# Substitutions in a minibinder against peptidyl-prolyl cis-trans isomerase

The target was a peptidyl-prolyl cis-trans isomerase from Boreoeutheria.

Target sequence: MVKPTVFFDIAVDGEPLGCFSFELFADKVPKTAENFRALSTGEKGFGYKGSCFHRIIPGFMCQGGDFTRHTNTNGSQFFICTKTEWLNGKHVVFGKLKEGMNVVQAMGGFGSKNGKTSKKITIADCGQL

Starting binder sequence: SDDEDADLLFSLEEWFEHAETFLSPESARAVRRSFRKYGKDPDFLAAFFRAVSRRDRAEVERLLKRYA

Modelled complex:
Amino acid sequence: MVKPTVFFDIAVDGEPLGCFSFELFADKVPKTAENFRALSTGEKGFGYKGSCFHRIIPGFMCQGGDFTRHTNTNGSQFFICTKTEWLNGKHVVFGKLKEGMNVVQAMGGFGSKNGKTSKKITIADCGQL
Amino acid sequence: SDDEDADLLFSLEEWFEHAETFLSPESARAVRRSFRKYGKDPDFLAAFFRAVSRRDRAEVERLLKRYA
């Protein structure tokens, strides 16, 4: 089965940084994978396009998806994590990076130990491949 | 190395649902409240995700008291 793949085009204060993509584990985590896919395409009339990564801690994680106007923010927020000792291969993972690790690492350069970003890191475009 | 661990994608709601599998309903609600208050604190995030990933009820409860 072909796993759904979504992309994010990232901008830093409006300037293009690059693109990365995720494979989604729709077979193992179907509800969450489908929700993330649909929010990436914007097919419901809302989603991740134009939203920001509001917290970035280099070498640990990037957090985004808080775009809501009264929708369930817990259901839309996501983390991209590179430090995996706390994961131990269990549950809650619904996808993995396919391409563009260099872009994710570059985003870290705009983060900080407390997670505040030095520039506005936005999802300028996103969708399904 | 750290580059061998592929970037992994998590939903916040999946973390809360996972916590509910081993916490009391009261503690699970407290987890959600703590994230509203302290979800921007990187030490809170790391400790909480670690404890929940390990299903360490005692550690989660200690964190909830510390971050009450």

All structures and effects on binding were computational predictions, not measurements.

## Round 1: E17->R

Binder residue E17 lay in helix 1, with no assignable contacts because the starting design could not be placed reliably on the target. Our model suggested that E17->R enhanced recognition of the target. R17 found no consistent partner, so the contacts did not explain the gain. The variant became the baseline, the design on which further substitutions were made.

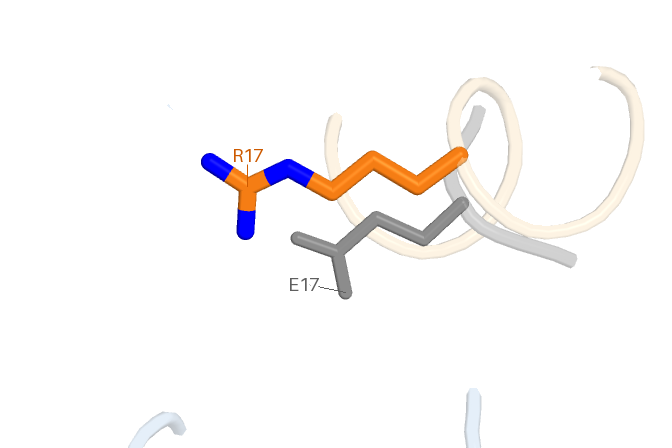
E17->R, with the old side chain in gray and the new in orange; target residues, otherwise blue, are too distant to be drawn. Dashes in these pictures mark polar contacts in a single prediction; the discussion ignores those that don't recur across predictions.

## Round 2: A46->R

In helix 3, the binder's A46 only grazed target F60. The main point about A46->R was that it strengthened the predicted interaction, and it was kept. Both R46 and the binder's F49 now rested against F60, although contacts with target K83 and N74 disappeared elsewhere. Arginine's long aliphatic stem probably covered a ring that alanine could scarcely reach.

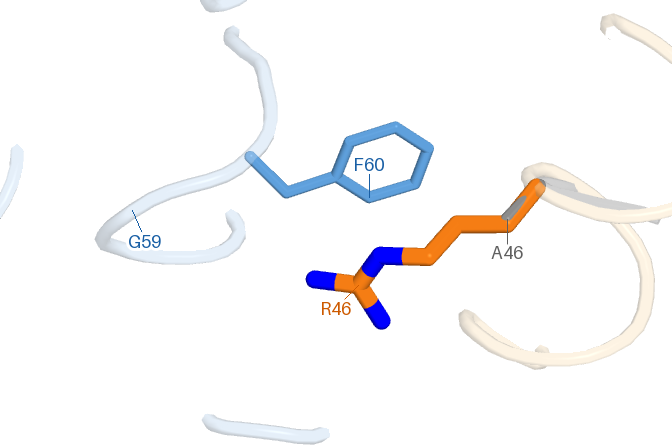
A46->R beside target G59 and F60.

## Round 3: E4->L + L8->Y + R50->Y

The binder's loop residue E4 brushed target K83, its strand residue L8 lay against target K83, L87 and V93, and its R50, in helix 3, met target W86. According to the prediction, the E4->L + L8->Y + R50->Y variant bound about as well as the baseline, which stayed unchanged.

L4 reached a target patch including P58, M61 and V104, and Y8 added target K96, but Y50 hardly met W86. Gains near the binder's N-terminus may have been offset by losses elsewhere.

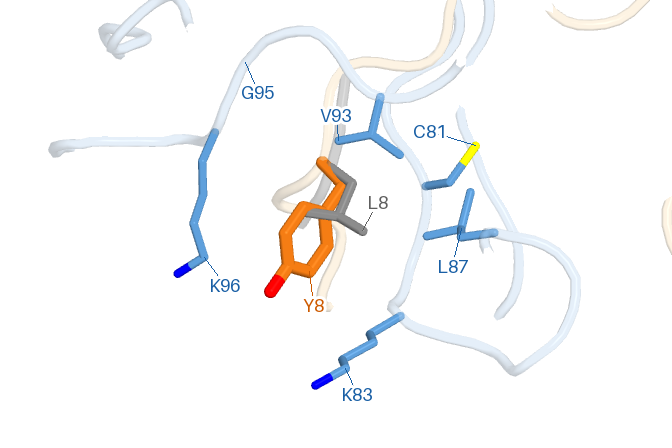
L8->Y among target C81, K83, L87, V93 and K96.

## Round 4: E14->I

The binder's E14, in helix 1, sat against target T32. Our model suggested that E14->I severely hindered recognition, and it was discarded. The binder no longer adopted a dependable pose, leaving no contacts to interpret. The site may need a polar side chain able to form hydrogen bonds.

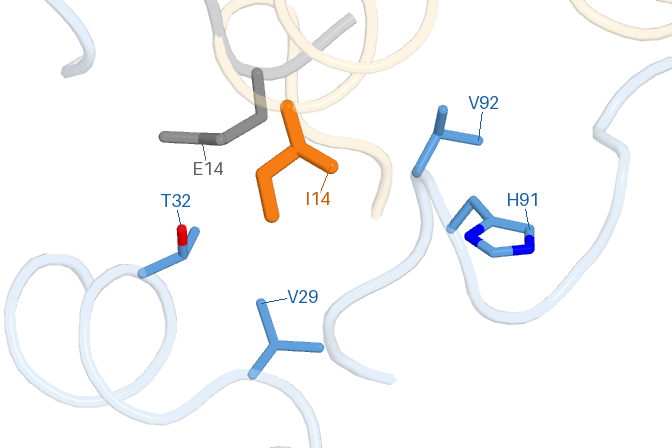
E14->I near target V29, T32, H91 and V92.

## Round 5: L12->A

Early in helix 1, the binder's L12 contacted target Q77 and F79 and shared a backbone hydrogen bond with Q77. The finding for L12->A was that it weakened the modelled interaction, so leucine stayed. A12 merely skimmed target N74, Q77 and F79. Its backbone bond was lost, as was that between binder S11 and target V92, suggesting that leucine's bulk held the nearby main chain in place.

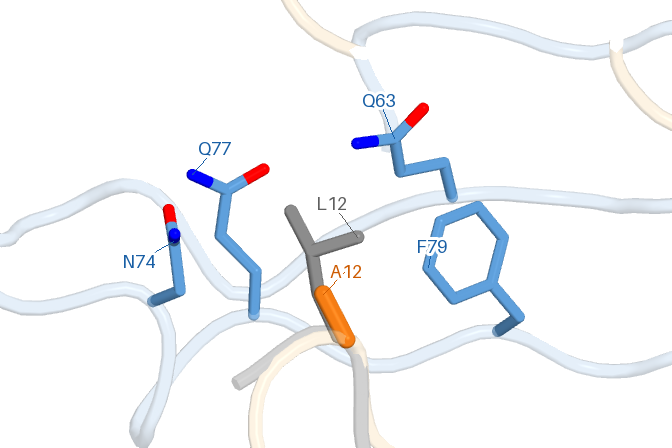
L12->A with target Q63, N74, Q77 and F79.

## Round 6: L8->V + F10->L + W15->I

On the binder's strand, L8 touched target K83, L87 and V93, and F10 touched target F79, C81, L87 and V93. W15, in helix 1, lay on target V92. According to the prediction, the L8->V + F10->L + W15->I variant bound better than the baseline, which it replaced.

V8 and L10 preserved the backbone bonds to C81 and F79, respectively. V8's packing narrowed to V93, L10 added V92, and I15 remained on V92. Smaller hydrophobic side chains may have fitted more comfortably, although none could be credited individually.

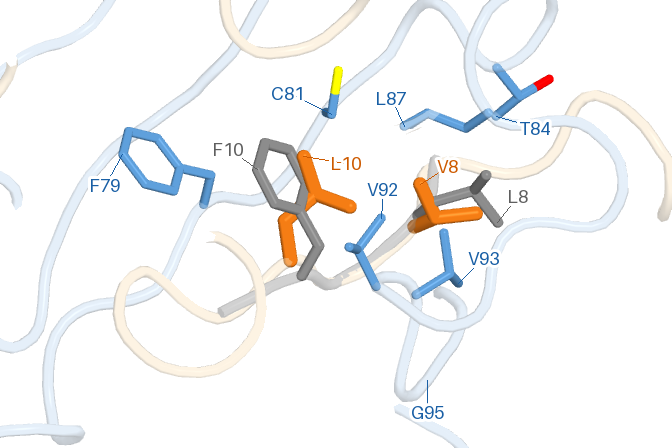
F10->L and L8->V against target F79, C81, L87, V92 and V93.

## Round 7: D7->V + E14->N

The binder's strand residue D7 lay against target I80, C81 and L97, while its E14 touched target V29 and hydrogen-bonded to T32. Our model suggested that D7->V + E14->N improved recognition, and both were carried forward.

V7 kept a backbone bond to target L97 and nestled against T82, L97 and M101. N14 contacted T32 and hydrogen-bonded to the backbone of target V92. Removing a charge from largely nonpolar surroundings plausibly helped, as might the new hydrogen bond, but their effects were not separated.

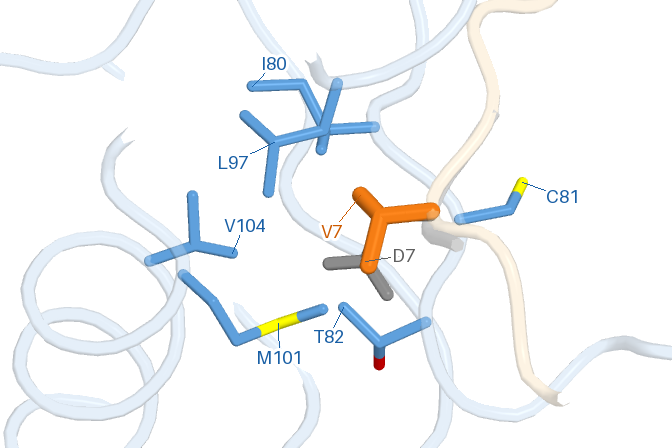
D7->V among target I80, C81, T82, L97 and M101.

## Round 8: L45->E + R46->G

The binder's L45 and R46, in helix 3, both leaned on target F60. What mattered about L45->E + R46->G was that it greatly weakened the predicted interaction, and the pair was rejected.

The pose shifted, with E45 forming a salt bridge to target R55 and a hydrogen bond to Q63, while G46 scarcely reached F60. The new polar contacts apparently could not repay the lost packing, and glycine may also have destabilized the helix.

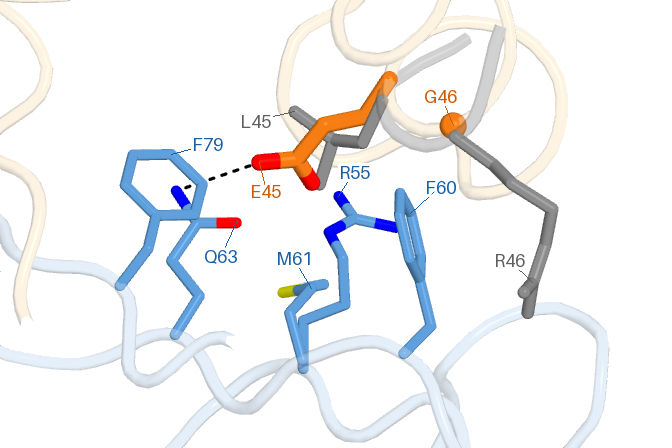
L45->E + R46->G near target R55, F60 and Q63, with the old binder overlaid on the new pose.

## Round 9: L12->V + R17->E

In the binder's helix 1, L12 engaged target Q77 and F79, and R17 lightly touched target T32. According to the prediction, the L12->V + R17->E variant bound far worse than the baseline, and it was dropped.

V12 retained F79 but lost Q77, including the backbone bond, while E17 formed a salt bridge with target K31. Either substitution could have contributed, since shortening residue 12 had already proved costly and R17->E reversed round 1.

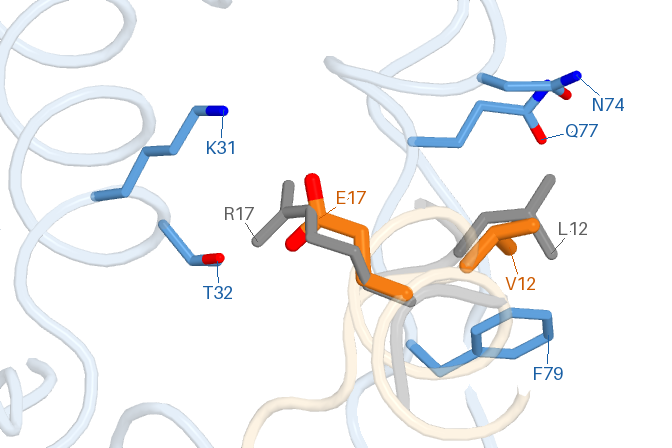
L12->V + R17->E with target K31, T32, Q77 and F79.

## Round 10: H18->V + V52->I

The binder's H18, in helix 1, rested on target V92, whereas its V52, in helix 3, had no lasting target contact. Our model suggested that H18->V + V52->I enhanced recognition, and this became the baseline.

V18 stayed on V92, I52 just reached it, and binder N14 switched its hydrogen bond from the backbone of V92 to that of target H91. Together, the substitutions may have given V92 more suitably hydrophobic surroundings.

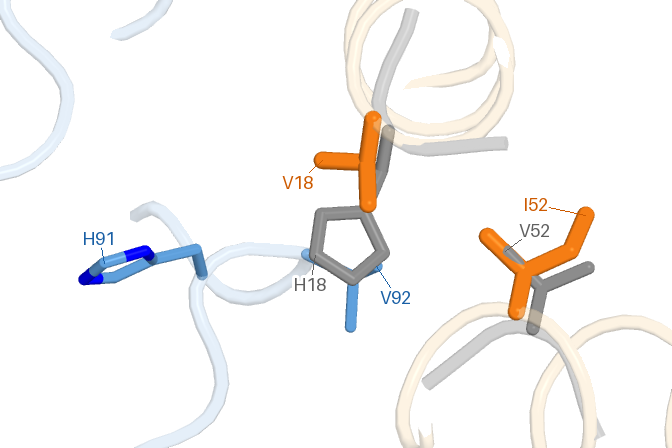
H18->V + V52->I beside target H91 and V92.

## Round 11: L10->A

The binder's strand residue L10 fitted among target F79, C81, L87 and V93. The key result for L10->A was a much weaker computed interaction, so leucine was retained. A10 kept the backbone bond to F79 but none of the packing, and binder F49 left target F60 and gained L87. Alanine probably left a hydrophobic cavity that this rearrangement could not adequately fill.

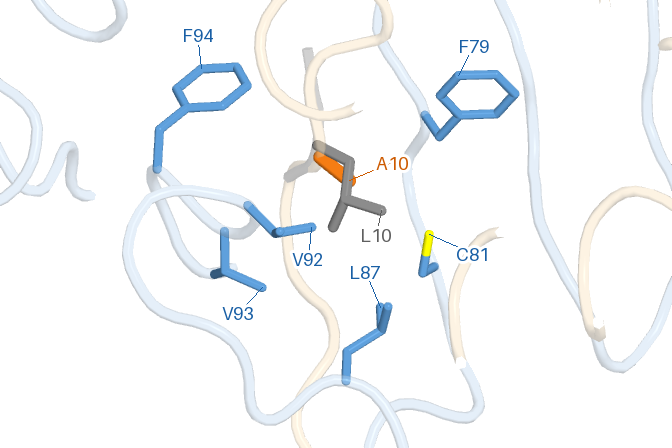
L10->A among target F79, C81, L87 and V93.

## Round 12: L9->I + L10->F

On the binder's strand, L9 contacted target F22, F36, F94 and G95, while L10 faced target F79, C81, L87 and V93. According to the prediction, the L9->I + L10->F variant bound much less well than the baseline, and neither substitution was kept.

Their backbone bonds survived. I9 added target F78 and I80, F10 exchanged V93 for V92, and binder L45 lost F79. Crowding was possible, but earlier baselines had accommodated F10, and the contacts did not clearly explain so large a decline.

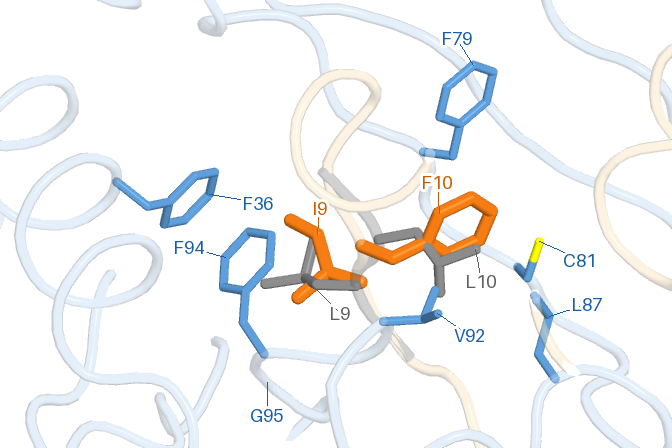
L9->I + L10->F with target F36, F79, L87, V92 and F94.

## Round 13: S11->M

At the end of the binder's strand, S11 touched target F94. Our model suggested that S11->M had essentially no effect on recognition, and serine remained. M11 kept F94 and extended to target T32, F36 and S76. The site seemed to have room for a flexible side chain without rewarding the extra contact.

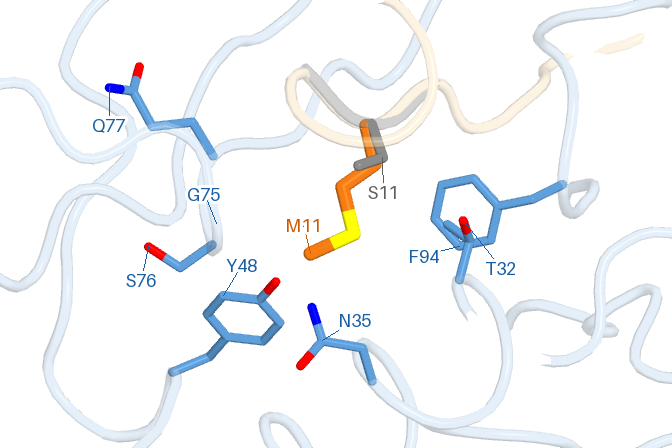
S11->M near target T32, S76 and F94.

## Round 14: L12->E

The binder's L12 still lay against target Q77 and F79. The point to note about L12->E was that it weakened the predicted interaction, leaving the baseline in place. E12 held on to F79 but lost both the packing and the backbone bond with Q77. Alanine and valine had also forfeited that bond, suggesting that leucine's length and nonpolar character together supported it.

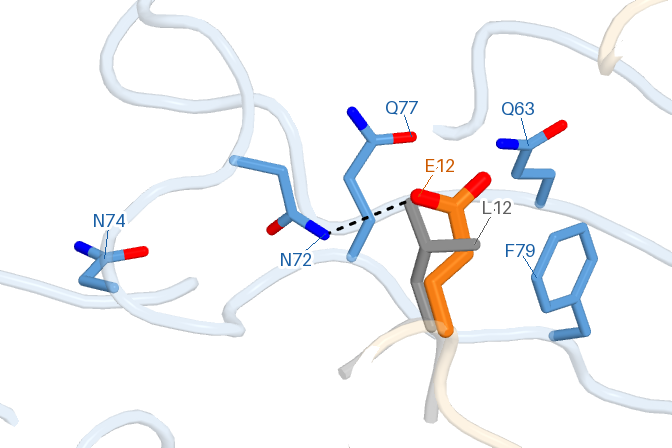
L12->E beside target N74, Q77 and F79.

## Round 15: S11->I + R46->Q

The binder's S11 met target F94 from the strand, and its R46 met target F60 from helix 3. According to the prediction, the S11->I + R46->Q variant bound far worse than the baseline, and it was set aside.

Q46 remained on F60, and I11 added target G75 and Q77. However, binder L12 lost its hold on Q77, and binder L10 no longer packed against target F79. Branched isoleucine may have displaced its neighbours where flexible methionine had not, though a cost from R46->Q could not be excluded.

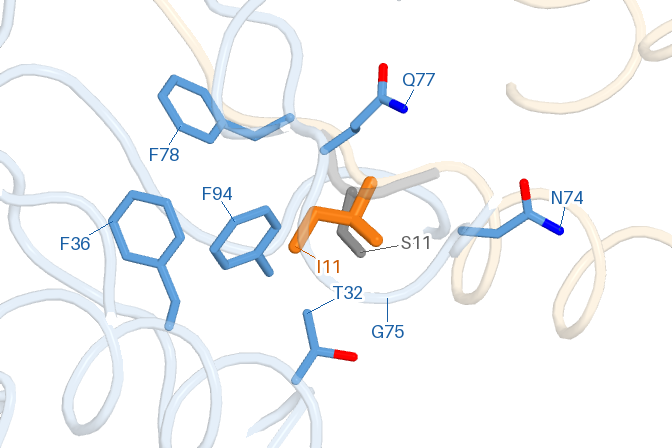
S11->I with target G75, Q77 and F94.

## Round 16: D3->E + L10->K + F49->L

The binder's loop residue D3 had no regular partner, its L10 occupied the site lined by target F79, C81, L87 and V93, and its F49, in helix 3, spanned target F60, F79, C81 and W86. Our model suggested that D3->E + L10->K + F49->L strongly hindered recognition, so the baseline stood.

E3 only brushed target T84. K10 hydrogen-bonded to target N88 and the W86 backbone but gave up packing against F79 and L87, while L49 kept only W86. Placing a charge in a hydrophobic site and removing an aromatic ring could both have been costly.

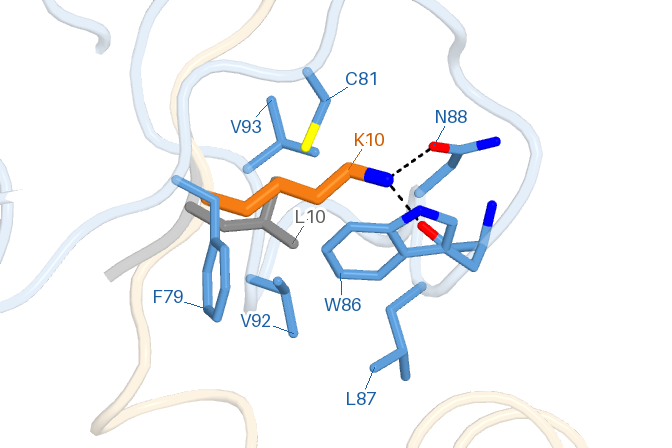
L10->K among target F79, W86, L87 and N88.

## The resulting design

The best design emerged from round 10 and carried L8->V + D7->V + F10->L + E14->N + W15->I + E17->R + H18->V + A46->R + V52->I. It was predicted to bind far better than the starting design, with a confidently modelled interface.

Final binder sequence: SDDEDAVVLLSLENIFRVAETFLSPESARAVRRSFRKYGKDPDFLRAFFRAISRRDRAEVERLLKRYA

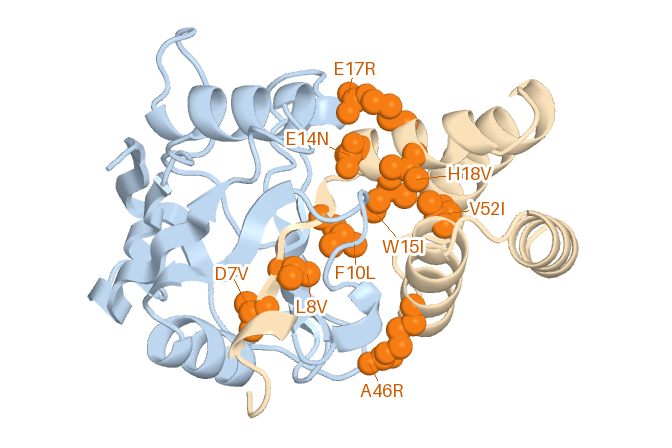
The final complex, with the target in pale blue, the binder in pale orange and side chains differing from the start as orange spheres.

## What the predictions favored

The modelled interface centred on binder residues 7 to 12, whose backbone hydrogen-bonded to target Q77, F79, C81, F94, G95 and L97. The clearest preferences were for leucine at binder position 10, against target F79, C81, L87 and V93, and at 12, against Q77 and F79. Binder L9 faced an aromatic patch, and position 11 accepted serine or methionine. Valine at 7, 8 and 18 and isoleucine at 15 and 52 were favored, though tested only in combinations.

In the binder's helix 3, the predictions favored covering target F60, with arginine preferred to alanine at 46 and less direct support for L45 and F49. In helix 1, they favored a polar residue at 14 and arginine at 17, both of which ultimately hydrogen-bonded to target T32.

The changes to avoid were alanine at 10 or 12, glutamate at 12 and isoleucine at 14, and, less certainly, charges at 10 or 45 and isoleucine at 9 or 11. New salt bridges and hydrogen bonds did not rescue predicted binding in variants that gave up hydrophobic packing or backbone pairing at the main contact sites.